# A Nanobody Against a Bacillaceae Core-Binding Domain

The surface this nanobody covers is largely helical, with aliphatic and aromatic side chains flanked by polar and charged ones. It belongs to a core-binding (CB) domain-containing protein from Bacillaceae. All structures and effects on binding described here are computed, and none has been tested by experiment.

Target sequence: MCNEMQIVNFEKHLVKNGYSNLVIGQYIRKAKEFLKYKDTYSVQWTDYEELKQVISKYLKNTPLSAQKSTIQAALHAYYSQVLFYV

Starting nanobody: QVQLQESGGGLVQAGGSLRLSCAASGGTLGFPIAAWFRQAPGKAREFAAGIIVLFDSTDYEDSVKGRFTISRDNAKNTMYLQMNSLKPEDTAVYYCAAVRSSDSLKPSSLELYDYWGKGTQVTVSS

Backbone model:
Amino acid sequence: MCNEMQIVNFEKHLVKNGYSNLVIGQYIRKAKEFLKYKDTYSVQWTDYEELKQVISKYLKNTPLSAQKSTIQAALHAYYSQVLFYV
Amino acid sequence: QVQLQESGGGLVQAGGSLRLSCAASGGTLGFPIAAWFRQAPGKAREFAAGIIVLFDSTDYEDSVKGRFTISRDNAKNTMYLQMNSLKPEDTAVYYCAAVRSSDSLKPSSLELYDYWGKGTQVTVSS
Repeated sequence: MCNEMQIVNFEKHLVKNGYSNLVIGQYIRKAKEFLKYKDTYSVQWTDYEELKQVISKYLKNTPLSAQKSTIQAALHAYYSQVLFYV
Repeated sequence: QVQLQESGGGLVQAGGSLRLSCAASGGTLGFPIAAWFRQAPGKAREFAAGIIVLFDSTDYEDSVKGRFTISRDNAKNTMYLQMNSLKPEDTAVYYCAAVRSSDSLKPSSLELYDYWGKGTQVTVSS
């Protein structure tokens, strides 16, 4: 429930900021894939150090550097919306 | 409301070291992007060091690279600037800055930041 609402808000953010449909699709997919990976850990999104460690591990398990850059941009944009109440 | 407070400034001889601290209050979460800027007398405020917190990605102005280290203690919600091998040209008021939400990956942009501390004076004597 909360992840689904946050993904909807993330999509709205990307549309508002003028991202292309292609990039929006990529960022949403990368965020969802990471959230599925993170769900295998008992990490609260408000525990910044544990979140960073899980992200670091996820990126190390990612085989290609071009994919890492896209994941980093998507997760930075996603968590910038999730970590601050507006 | 978010408040930033710098500390650790002072007078130091050239070649010395100082560690600046920036404590943030008024929120439950840290900032995704934070930085240190500095302003020498009669000059514009300029970028010194910045960090993208989620990845610990750091960026430095060329004149301080290798001498300054930005770091963060998320448990204390505190950012630090370790300044080594200080030179008289490092004399300035140092400001911490932060933004609550931004997609930017370029912490050097002055216009990025919504929150600024009051500044702490660093004076390096020859």

Numbering is sequential along each chain. Initially, the binder's CDR1 loop meets target His76 and Phe84, CDR2 covers a hydrophobic patch around target Ile55, and CDR3 makes hydrogen bonds. Each round makes substitutions in the incumbent, the best binder so far.

## Round 1: Gly30 to Arg, Ala34 to Val

In CDR1, Gly30 grazes target Phe84, while Ala34 has no lasting contact. The variant is a better predicted binder and becomes the incumbent. Arg30 lies against target Tyr48 and hydrogen-bonds to the backbone of Thr46, whereas Val34 stays off the interface. Arginine's reach may help, although neither substitution is tested alone.

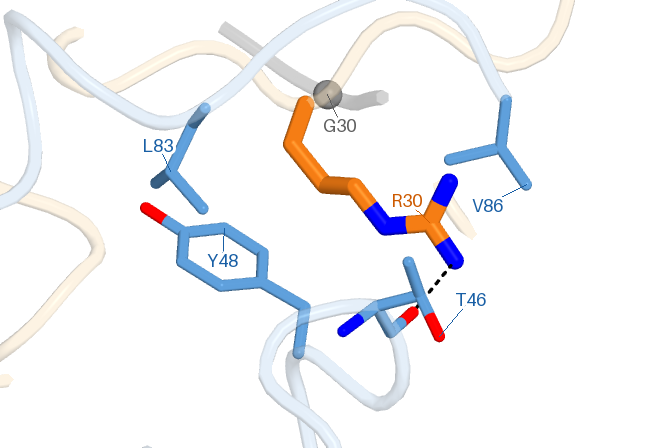
Gly30 to Arg near target Thr46 and Tyr48, with the old side chain gray, the new one orange and target residues blue. The close-ups each come from a single predicted structure, whose polar contacts are dashed; the discussion ignores those that don't recur across predictions.

## Round 2: Phe55 to Trp

Phe55 of CDR2 nestles among target Ile55, Leu59, Gln72 and His76. Tryptophan is predicted to be strongly deleterious and is rejected. It touches the same residues, so contacts do not explain the loss; the larger ring may fit less comfortably.

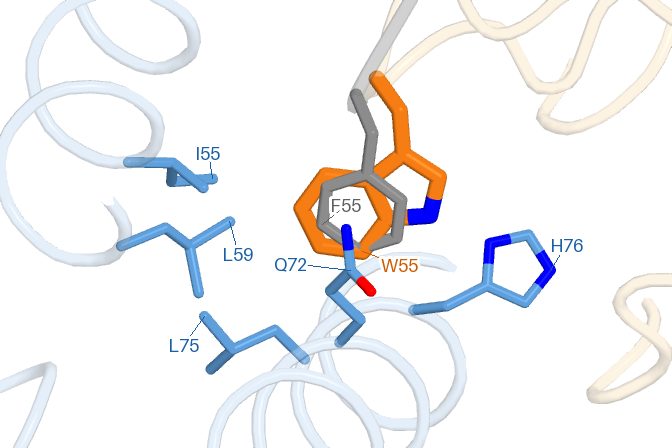
Phe55 to Trp beside target Ile55, Leu59, Gln72 and His76.

## Round 3: Leu29 to Trp, Pro32 to Glu

Leu29 has no stable partner, and Pro32 rests on target Ser80. The pair is expected to hurt badly and is discarded. No reliable binding pose emerges, leaving added bulk and added charge both under suspicion.

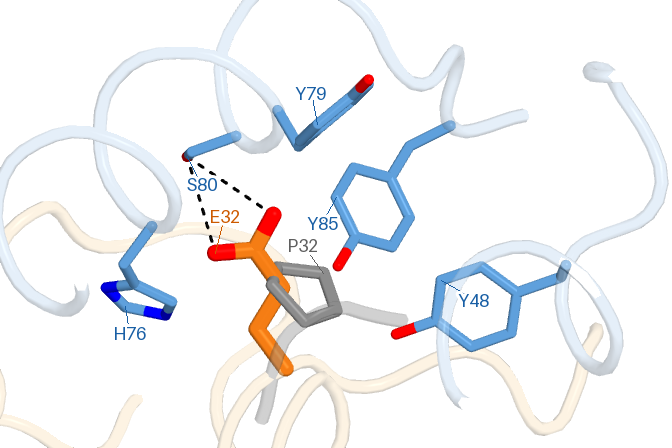
Pro32 to Glu near target His76, Tyr79 and Ser80.

## Round 4: Leu29 to Ala, Arg30 to Lys

Leu29 still lacks a partner, while Arg30 engages target Thr46 and Tyr48. The result is a poorer predicted binder, so the incumbent stays. Ala29 brushes target Phe84 and Tyr85. Lys30 keeps the Tyr48 contact but loses the backbone hydrogen bond, suggesting that positive charge alone may not replace arginine.

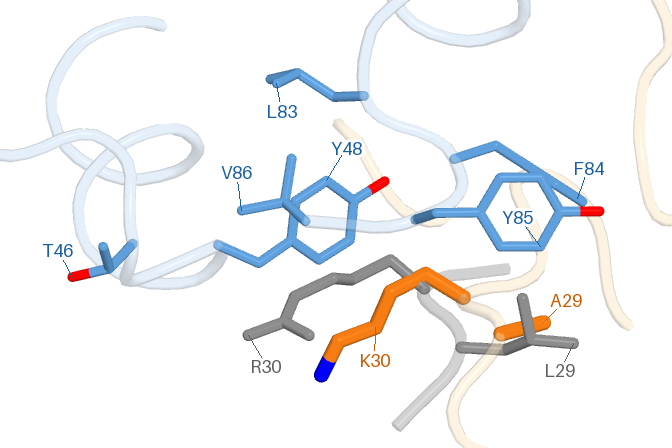
Arg30 to Lys and Leu29 to Ala near target Thr46, Tyr48, Phe84 and Tyr85.

## Round 5: Ile33 to Leu, Leu54 to Asp

Ile33 touches target His76, and Leu54 of CDR2 sits among target Tyr48, Leu51, Ile55, Leu75 and Tyr79. Together the substitutions are predicted to be very harmful and are dropped. The binder's placement becomes uncertain, plausibly because burying a carboxylate among hydrophobic groups is costly.

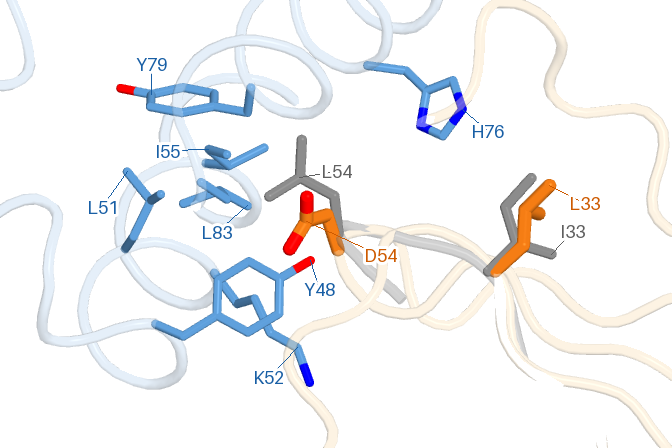
Leu54 to Asp and Ile33 to Leu, overlaid on the earlier pose near target Tyr48, Ile55 and His76.

## Round 6: Pro32 to Thr, Ile33 to Leu

These residues contact target Ser80 and His76, respectively. The combination is predicted to be beneficial and is carried forward. Thr32 stays against Ser80, and Leu33 only skims His76. Binder Ser101 gains a hydrogen bond to target Ser80 and contact with Phe84, so the loops may settle differently. Leu33's acceptance here points toward Asp54 as the problem in round 5.

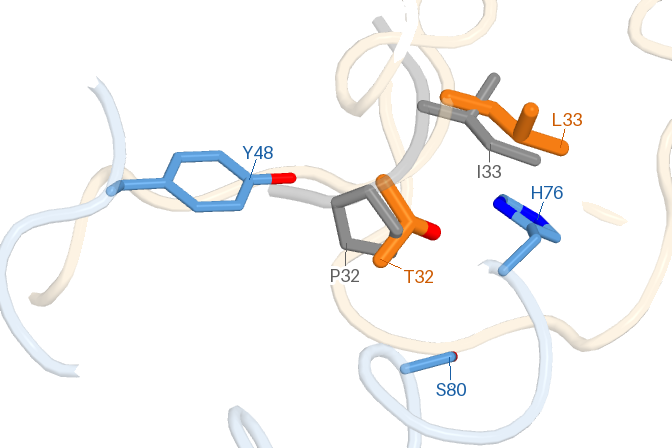
Pro32 to Thr and Ile33 to Leu near target Tyr48, His76 and Ser80.

## Round 7: Phe55 to Gly, Asp103 to Asn

Phe55 lies in its site by target Ile55. Asp103 of CDR3 hydrogen-bonds to target His13 and Tyr19 and touches Ala77. This much poorer predicted binder is set aside. Its pose cannot be trusted, and either the missing ring or the missing charge could be responsible.

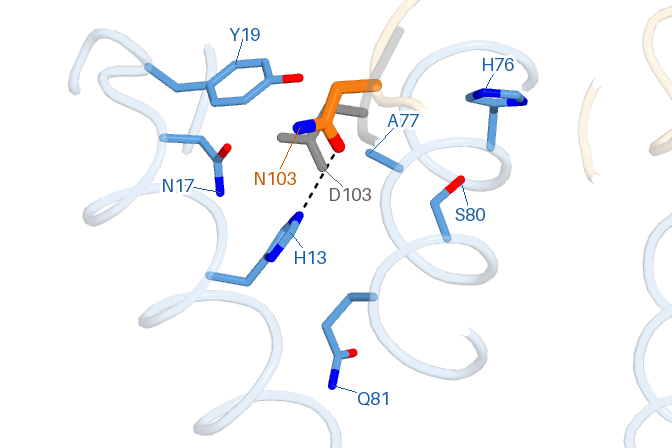
Asp103 to Asn near target His13, Tyr19 and Ala77.

## Round 8: Arg30 to Val, Leu54 to Gln

Arg30 bonds to the backbone of target Thr46, and Leu54 contacts target Tyr48, Ile55, Leu75 and Tyr79. The pair is expected to hurt severely and is not kept. No dependable pose remains. Valine cannot supply arginine's side-chain hydrogen bond, and glutamine brings polarity to a hydrophobic site.

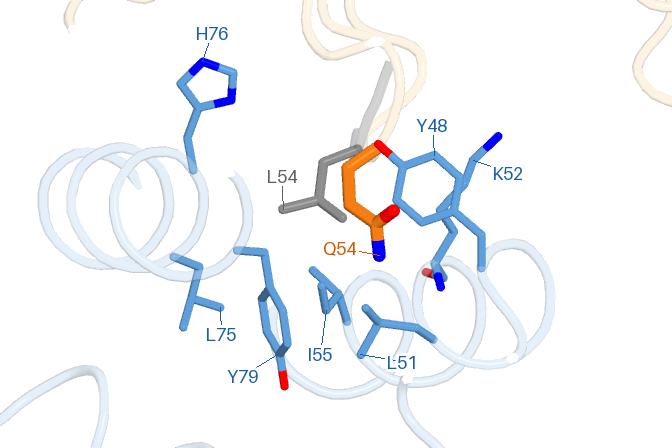
Leu54 to Gln, overlaid on the earlier pose among target Tyr48, Ile55, Leu75 and Tyr79.

## Round 9: Ile52 to Met, Ser104 to Arg

Ile52 lightly touches target His76, to which Ser104 hydrogen-bonds through its backbone. The substitutions are predicted to be harmful, and the incumbent stands. Arg104 preserves that bond, but Met52 has no consistent contact, and binder Asp103 loses touch with target Ala77. A small disturbance of the loops may be the cause.

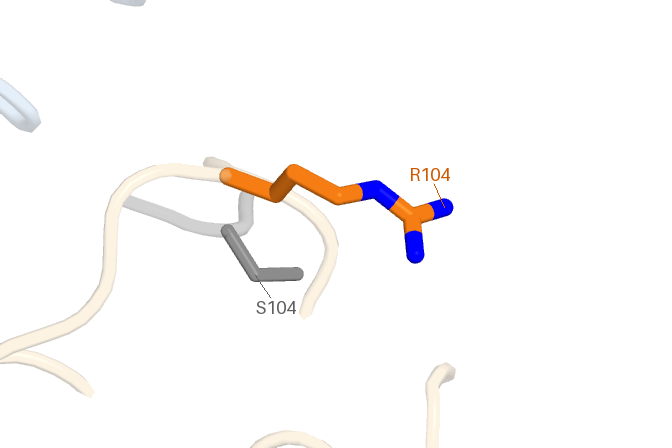
Ser104 to Arg, with no target residue close enough to show.

## Round 10: Phe55 to Trp, Asp103 to Thr

Phe55 reaches target Leu59 among its other partners, while Asp103 bonds to target His13 and Tyr19. The variant is a far poorer predicted binder and is rejected. Trp55 misses Leu59, and Thr103 keeps the hydrogen bond to Tyr19 but not to His13. Because tryptophan alone was already costly, threonine's share is unclear.

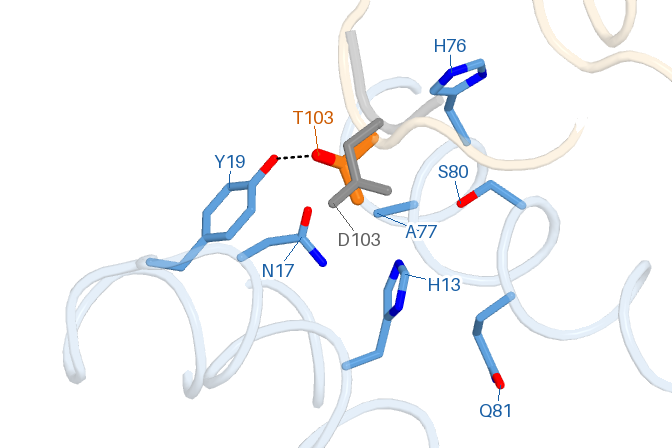
Asp103 to Thr beside target His13, Tyr19 and Ala77.

## Round 11: Ser101 to Ile, Ser102 to Gln

Ser101 hydrogen-bonds to target Ser80 and Gln81 and touches Phe84; the backbone of Ser102 bonds to target His76 and Ser80. Replacing both is predicted to be deleterious, so the serines stay. Gln102 retains the backbone bonds, but Ile101 keeps only the Phe84 contact. The lost hydroxyl at 101 is the likelier cause.

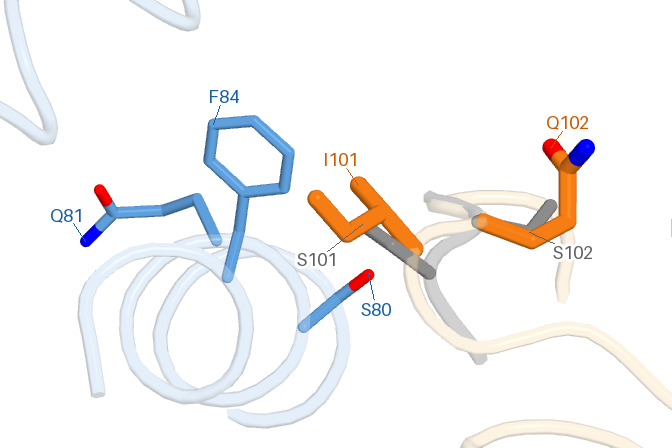
Ser101 to Ile and Ser102 to Gln near target Ser80, Gln81 and Phe84.

## Round 12: Asp56 to Glu, Asp103 to Ser

Asp56 forms a salt bridge with target Lys52, and Asp103 links target His13 and Tyr19. The changes are expected to hurt greatly and are abandoned. Glu56 keeps the bridge but approaches the like-charged target Glu49, while Ser103 loses His13. Repulsion and weakened hydrogen bonding may both contribute.

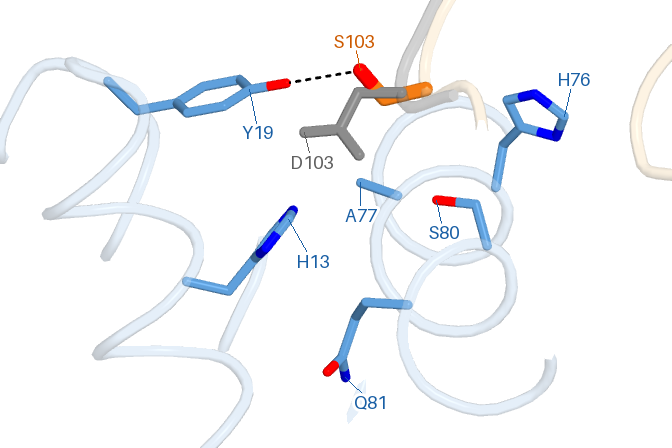
Asp103 to Ser near target His13, Tyr19 and Ala77.

## Round 13: Leu54 to Gln

Leu54, enclosed by target Tyr48, Ile55, Leu75 and Tyr79, now changes alone. Glutamine is predicted to be highly deleterious, and leucine remains. The pose is again unreliable, so this substitution could by itself account for round 8. The site probably offers an amide little compensation for shedding water.

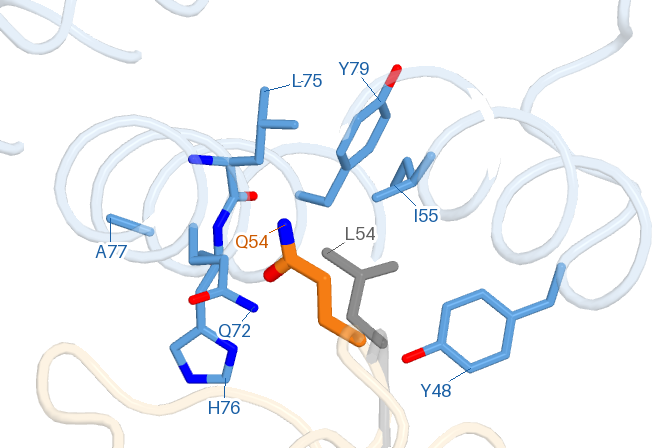
Leu54 to Gln, superimposed on the earlier pose near target Tyr48, Ile55, Leu75 and Tyr79.

## Round 14: Leu54 to Tyr, Leu105 to Ile

Leu54 occupies the same site, and Leu105 of CDR3 rests on target Ala73 and His76. The pair is predicted to be very harmful and is discarded. No convincing pose is found. Tyrosine may be too large or polar, although isoleucine's branching could also interfere.

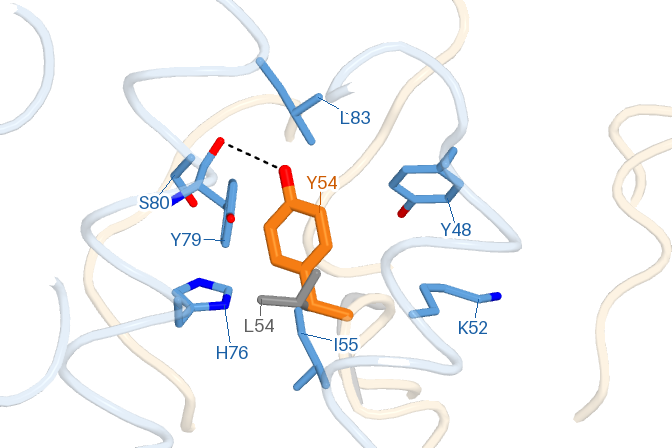
Leu54 to Tyr near target Tyr48, Ile55 and Tyr79.

## Round 15: Asp56 to His

Asp56 pairs with target Lys52. Histidine gives a poorer predicted binder and is not retained. It still touches the lysine but forms no salt bridge, which suggests that the negative charge matters.

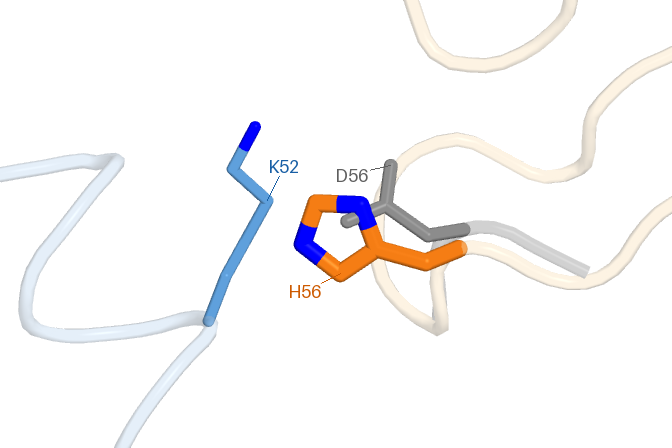
Asp56 to His beside target Lys52.

## Round 16: Thr32 to Asn, Leu105 to Met

Thr32 lies against target Ser80, and Leu105 against target Ala73 and His76. These substitutions are expected to help and enter the incumbent. Asn32 contacts His76, while Met105 adds target Gln72 to leucine's partners. Binder Asp103 gains a hydrogen bond to target Ser80 as Ser101 and Ser102 each lose one. Flexible methionine may follow the helix better, but the credit cannot be divided.

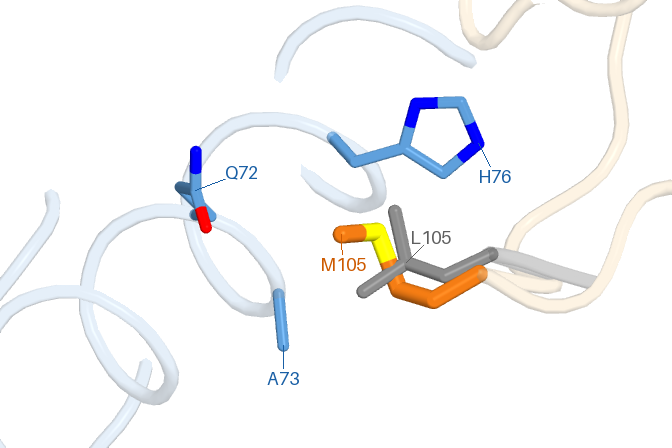
Leu105 to Met against target Gln72, Ala73 and His76.

## Round 17: Phe31 to Met

Phe31 of CDR1 makes only glancing contact with target Tyr48. Methionine is predicted to be helpful and is kept. It has no persistent contact itself, but binder Thr28 gains a backbone-to-backbone hydrogen bond with target Val86, and binder Leu29 meets target Leu83 and Tyr85. Removing the ring probably lets CDR1 settle along the target's tail.

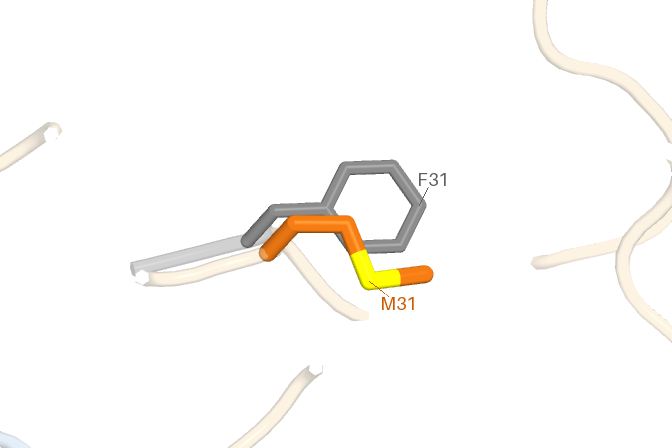
Phe31 to Met, with no target residue near enough to be drawn.

## The resulting nanobody

The round 17 design is the best overall, a far better predicted binder than the start, with a confidently modeled interface. It carries Arg30, Met31, Asn32, Leu33, Val34 and Met105.

Final sequence: QVQLQESGGGLVQAGGSLRLSCAASGGTLRMNLVAWFRQAPGKAREFAAGIIVLFDSTDYEDSVKGRFTISRDNAKNTMYLQMNSLKPEDTAVYYCAAVRSSDSMKPSSLELYDYWGKGTQVTVSS

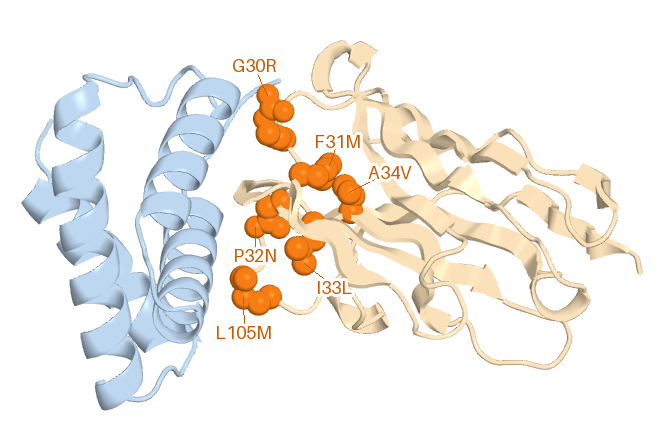
The final complex, with the target pale blue, the binder pale orange and side chains that differ from the start as orange spheres.

## What this target wants

The predictions favor a closely fitted hydrophobic core from CDR2: binder Leu54 among target Tyr48, Ile55, Leu75 and Tyr79, and binder Phe55 against target Ile55, Leu59, Gln72 and His76. They disfavor polar replacements at 54, and both tryptophan and, less certainly, glycine at 55.

Around this core, they favor short polar side chains: binder Asp56 opposite target Lys52, Ser101 near target Ser80, and Asp103 bonding to target His13 and Tyr19. The evidence for the last two comes only from paired substitutions. Binder positions 102 and 104 hold target His76 through their backbones, and larger side chains there brought no predicted gain.

At the edges, the favored design places Met105 along the target helix and Arg30 against target Tyr48 and Phe84. Methionine is preferred to phenylalanine at binder position 31, apparently because it helps its neighbors reach the target's C-terminal residues.